Side-chain swaps in a minibinder against a bacterial 4-vinyl reductase

The surface that the binder covers on this bacterial 4-vinyl reductase is made mostly of helices and loops, with a small contribution from strands. It mixes aliphatic, aromatic and proline side chains with polar and charged ones. The binder is a helical miniprotein of 64 residues.

Target sequence, possibly a single domain of the protein: MLRTMNKWLTEPQVLGQYMLRVFNSVENPERFFPLRQKLGLMEVEAGRWYPQTTLLKFFGSVLKTDGEDILFHMGLQLIAGTAFPPNVVTFQEAISSMDLGYTIAHRYQVGAMFGLRASGEMQLDIIAANPYPCPYDWGILQGIMKNWAPAARLSHDFSQGCRLDGETACHYHLIF

Starting binder: MSLKELAKKVIEKVKDPELRKELEEIIEEALKEGLEETLRRVLEAIKKNPLALFFIFFFFYPLR

The two are predicted to dock like this:
């Protein structure tokens, strides 16, 4: 369902701690220092709120300059670099934890990071309608799958549209 | 409720002694770094849904 923005809505914001986590989601974070300097993001404070569009500009520039593979790697490393508590046992619980973190790290935002729907006993359908770039989300989903459903198969269903092509969402299938 | 009281209530619900010790260390480090507002938001989320416990490690772990 599309949401209509109107003049009464406050611009979405992201917490500085989330931005710093993104910047450090590669082995060599100083590679981003020139871009961060250009965008005025060298002195991001963890407890401060920033316009989400600022982080989207960062991602857009990385995509343009370095391509999709770096964004995928960033998503993968975001998950791989995180210590996981034992109460997250299933793929679904890991996605739910990420959704809770998304709502903590964002304000004035509408919707979830990921939508989940069971499609029979052995399949999950995943919808990503958040504003972040598709290759980054793909890396995150792969990282989650590797940790909580390593025997499953995750596919990106381009037949239903893709955010990189200007559509509102990406669609994925996890088959156990 | 004070941030210390909130943290104590969240930690008391965690049964795993090793996890409790890690949480105490992360919370102390977050307080030293002046991240009180973010820590409160995370702790309130954990009270509502224990799955949010993952996010405290996601957000605060690198600060250690």

Structures and outcomes are all computed, with binding judged by a score for the predicted interface and nothing measured experimentally. Each variant is made from, and compared with, the working design, meaning the best one so far. Swaps are always in the binder.

1. F57→Y, in helix 4, raises predicted affinity. The starting binder has no reliable placement on the target, whereas this variant docks with Y57 against target loop residues A83 and P85. Tyrosine keeps a ring that can lie on alanine and proline, and its added hydroxyl may suit a partly exposed site. The swap enters the working design.

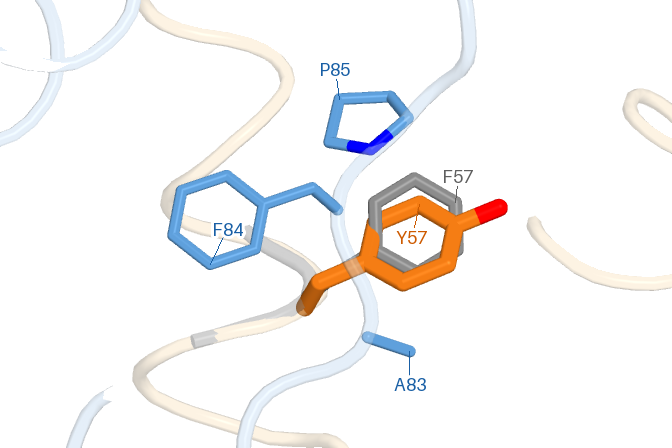
F57→Y near target A83, F84 and P85, with the old side chain in gray, the new one in orange and target residues in blue. The close-ups each come from a single predicted structure, whose polar contacts are dashed; the text goes by what most predictions agree on, which may be fewer bonds.

2. R41→G + Y57→F is inferior by the score. In the working design, R41 of helix 3 lies against target W49 and hydrogen-bonds to the backbone of target I104. Glycine has no side chain for either job, and the second swap undoes variant 1. The binder's placement becomes uncertain, and both changes may contribute.

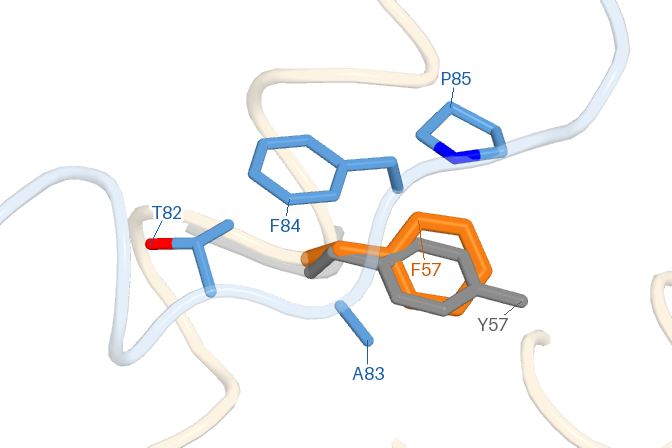
Y57→F beside target T82, A83, F84 and P85.

3. With L19→P + F59→R + R64→Q, predicted affinity is far lower, and no dependable binding mode emerges. Beforehand, binder L19 in helix 2 touches target P86, while binder F59 in helix 4 sits among target Q17, Y18, I104 and A105. The binder's terminal R64 has no lasting partner. Proline may distort helix 2, and arginine brings charge to a largely nonpolar site, but their effects cannot be separated.

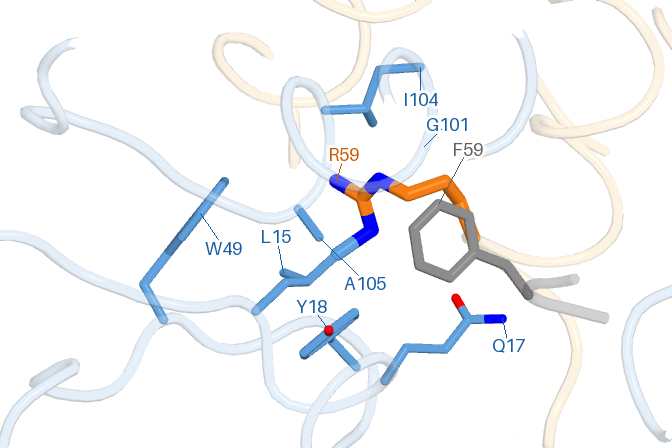
F59→R among target residues including Q17, Y18, I104 and A105.

4. R41→I alone lowers predicted affinity, and the binder no longer settles in a definite position. Isoleucine is hydrophobic, but it is short and branched, and its side chain cannot donate a hydrogen bond to target I104. Nonpolar bulk near target W49 therefore seems insufficient, and arginine's reach or polar tip probably matters.

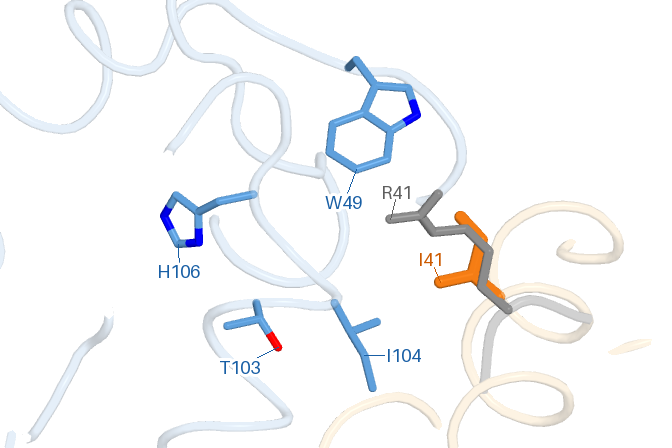
R41→I with target W49, T103, I104 and H106.

5. R41→P + N49→S scores as inferior and leaves the docking unresolved. Proline removes the arginine that meets target W49 and I104, and it may also kink helix 3. In the binder's following loop, serine shortens N49, which rests on target L100. Either change could be costly.

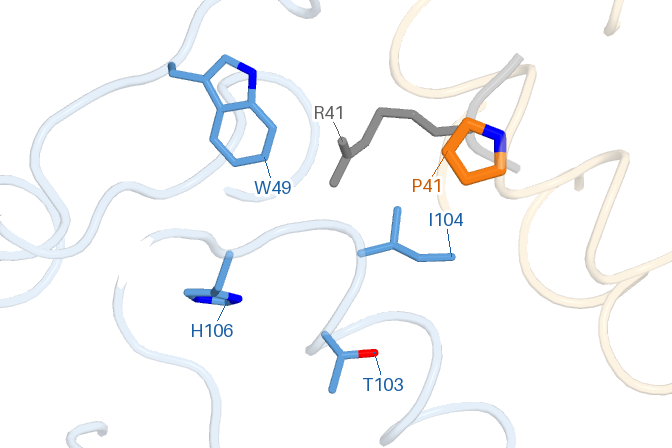
R41→P facing target W49, T103, I104 and H106.

6. Predicted affinity falls with R41→Q + P50→D + Y57→F, and the complex is poorly defined. Binder P50 begins helix 4 and hydrogen-bonds through its backbone to target N87. Aspartate could keep that bond in principle but lacks proline's rigidity. Since the variant also gives up R41 and Y57, each favored in a single-swap comparison, it says little about position 50.

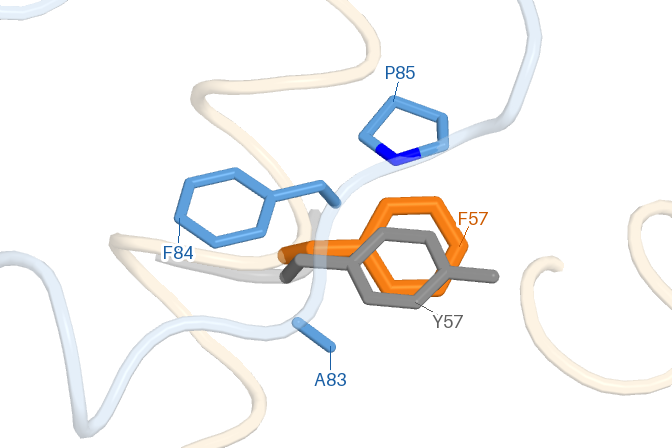
Y57→F next to target A83, F84 and P85.

7. V42→T, in helix 3, leaves the score essentially level. Valine lies against target I104, which the more polar threonine only grazes. Meanwhile binder R41 gains hydrogen bonds to the backbone of target T103 and H106, so the loss and gain may offset each other. The working design keeps valine.

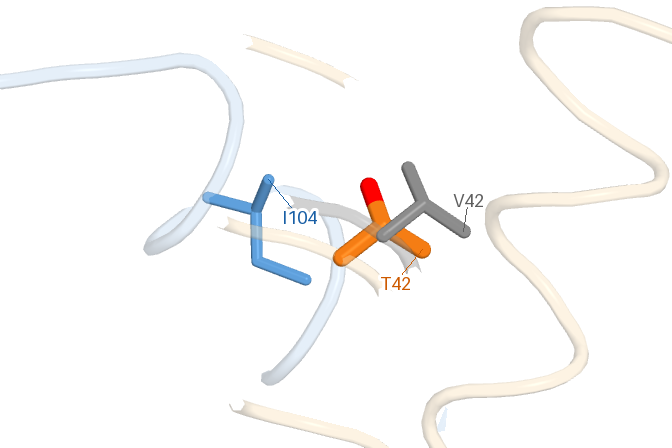
V42→T alongside target I104.

8. For F59→D, predicted affinity is lower. The phenylalanine contacts target Q17, Y18, I104 and A105, and its backbone hydrogen-bonds to Q17. With aspartate there is no convincing placement. A small carboxylate covers less surface and is costly to strip of water, which suggests that this site favors a large nonpolar group.

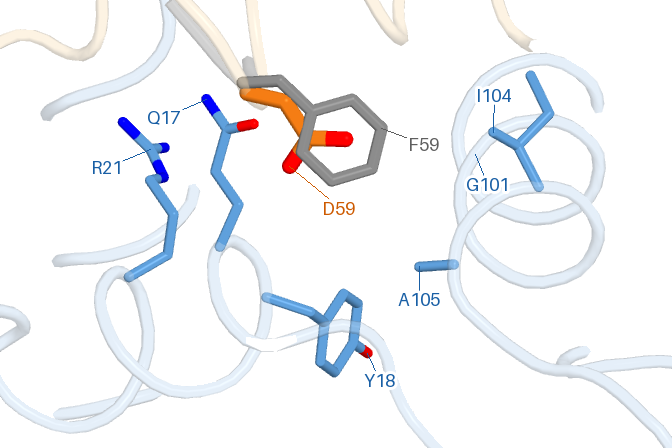
F59→D amid target Q17, Y18, R21, G101, I104 and A105.

9. L35→R proves inferior by the score. The leucine, in the binder loop before helix 3, touches target A46, and the arginine variant has no clear docking position. A long charged side chain may be a poor partner for alanine's methyl group, although an effect on the binder's own loop is also possible.

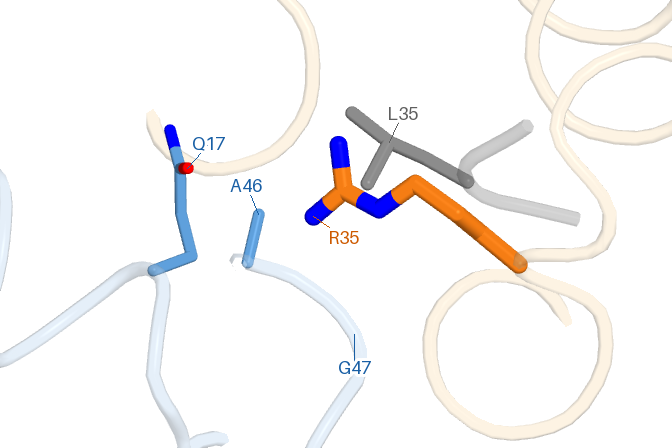
L35→R near target Q17, A46 and G47.

10. N49→F + L53→F + F58→S sends predicted affinity far lower, with no trustworthy arrangement of the complex. In the working design, N49 meets target L100 and L53, in helix 4, meets target P85. Binder F58, further along that helix, is set against target Y18, R21, L78 and T82, with a backbone hydrogen bond to R21. Losing so well-surrounded a ring is a plausible cause, but the new phenylalanines could also crowd the interface.

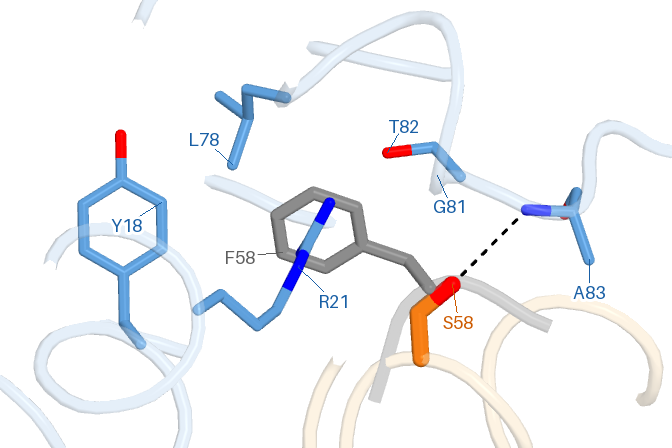
F58→S surrounded by target Y18, R21, L78, G81, T82 and A83.

11. R41→I + R64→F is inferior by the score, and the binding mode is again uncertain. As in variant 4, the arginine that engages target W49 and I104 is gone. A ring at the binder's C-terminus, where R64 has no persistent contact, does not make up for it.

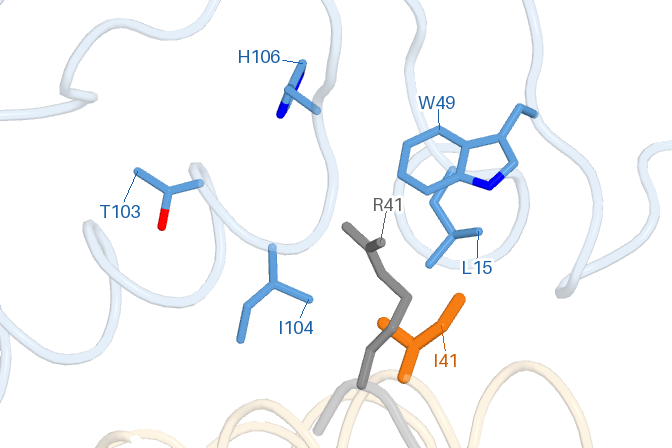
R41→I with target L15, W49, T103, I104 and H106.

12. F54→L, in helix 4, gives lower predicted affinity. The phenylalanine spans target loop residues T82, F84 and P85 and target helix residues S97 and M98. Leucine is also nonpolar, yet the variant cannot be placed with confidence. The ring's size and flat shape are probably needed to bridge this site.

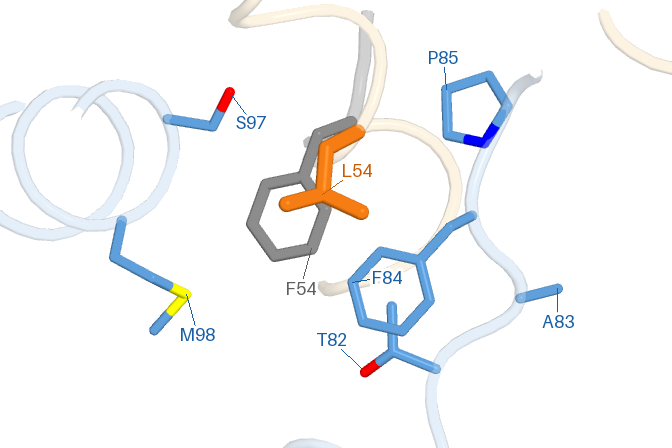
F54→L among target T82, A83, F84, P85, S97 and M98.

13. V42→A + L51→I + Y61→K leaves predicted affinity about the same. Binder A42 hardly reaches target I104. In helix 4, I51 still touches target E93 but lacks leucine's backbone hydrogen bond to target S97, and K61 in the binder's tail loses tyrosine's contact with target A83. Possibly in compensation, binder R41 bonds to the backbone of target T103 and H106, and the backbone of binder L63 to that of target G81. The variant is not kept.

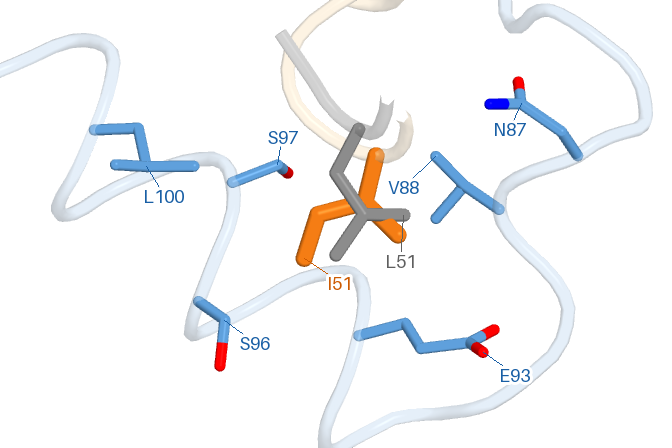
L51→I near target N87, V88, E93, S96, S97 and L100.

14. R41→Y is far inferior by the score, and the binder's position becomes indeterminate. Tyrosine might seem a natural partner for target W49, but its rigid, neutral side chain probably cannot both lie along that ring and reach the backbone of target I104 as arginine does. The contacts do not explain why it fares worse than isoleucine.

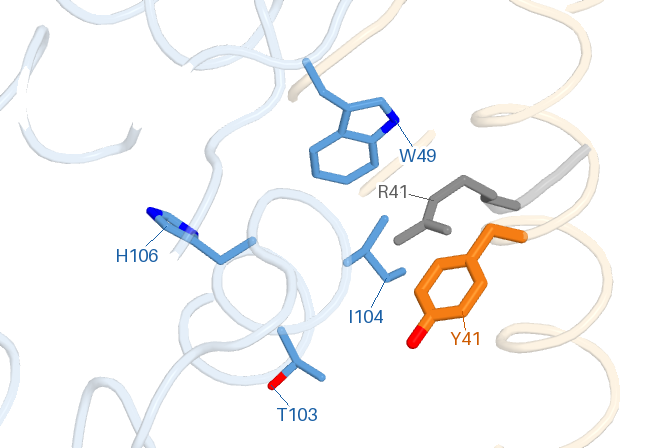
R41→Y opposite target W49, T103, I104 and H106.

15. With I26→M + V42→T + L63→F, predicted affinity is far higher. In the binder's tail, L63 only brushes target Q17, whereas F63 rests on both Q17 and A46. Position 26 in helix 2 has no stable target contact before or after, and the exchange seen with T42 in variant 7 recurs. Binder F55 trades target S97 for L15, binder L35 leaves target A46, and binder F58 leaves target T82. The larger ring at 63 is a plausible source of the gain, since V42→T alone is neutral, but M26 could also act through the binder's fold. All three swaps are carried forward.

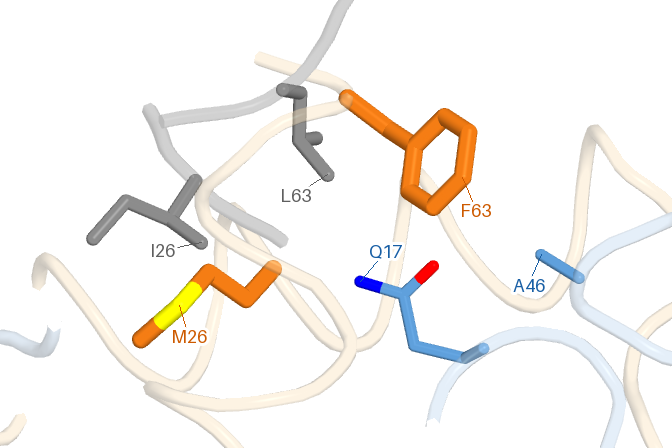
L63→F and I26→M, with target Q17 and A46.

16. E29→K, in helix 2, is superior by the score. Neither side chain makes a lasting target contact, so direct interactions do not explain the result. Elsewhere, binder F63 leaves target A46 and gains target R21, N24 and S25. The charge reversal may act through overall electrostatics or the binder's own structure. K29 joins the working design.

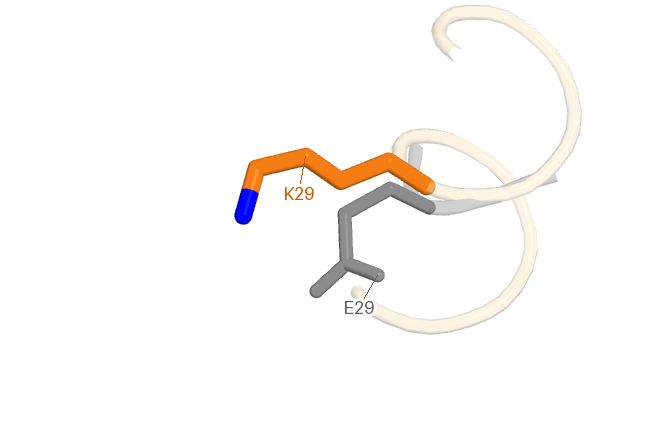
E29→K, with no target residue close enough to be drawn.

17. E25→K + Y61→I yields higher predicted affinity. Binder position 25, in helix 2, has no consistent target partner in either form. In the tail, I61 preserves tyrosine's contact with target A83 and its backbone hydrogen bond to target R21, so a ring appears unnecessary there. These unchanged contacts leave the gain unexplained, and neither swap can be credited alone. Both are kept.

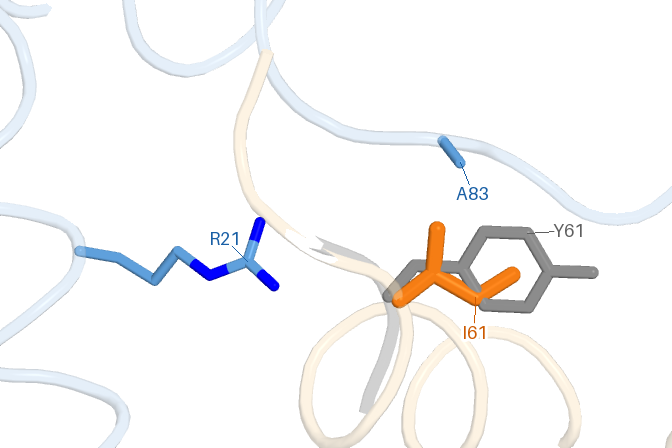
Y61→I beside target R21 and A83.

Variant 17 is the best design overall, carrying E25→K + I26→M + E29→K + V42→T + F57→Y + Y61→I + L63→F. Its predicted affinity is far higher than that of the start, and its interface is modelled with confidence.

Final binder: MSLKELAKKVIEKVKDPELRKELEKMIEKALKEGLEETLRRTLEAIKKNPLALFFIYFFFIPFR

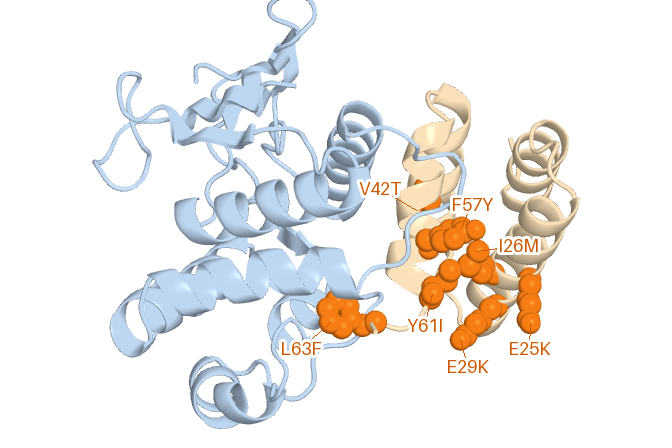
The whole final complex, with the target in pale blue, the binder in pale orange and side chains that differ from the start as orange spheres.

The predictions favor a binder that presents an aromatic face on helix 4. Binder F54 bridges the target's T82–P85 loop and its helix around S97, while binder Y57 lies along target A83, F84 and P85. Single swaps favor phenylalanine over leucine at 54, tyrosine over phenylalanine at 57, and phenylalanine over aspartate at 59, which finally contacts target L15, Q17 and A46. Binder F55 covers target L15, G101, I104 and A105, and binder F58 covers target Y18 and R21, though neither is tested alone.

Polar contacts accompany this face. On helix 3, the favored residue at 41 is arginine, which lies on target W49 and hydrogen-bonds to the backbone of target T103, I104 and H106. Every variant that replaces it has lower predicted affinity. Binder E37, never varied, adds a hydrogen bond to target W49 and a salt bridge with target R107.

In the tail, the best-scoring design has isoleucine at 61 and phenylalanine at 63, the latter against target R21, N24, S25, L78 and G81, although each arrives with other swaps. Position 42 tolerates small side chains. Away from the interface, lysine is favored over glutamate at binder position 29, and possibly at 25. The predictions argue against replacing R41, shrinking or charging the helix 4 aromatics, dropping the Y57 hydroxyl, or placing arginine at 35. Proline within helix 2 or 3 also looks unfavorable, though it is seen only in combinations.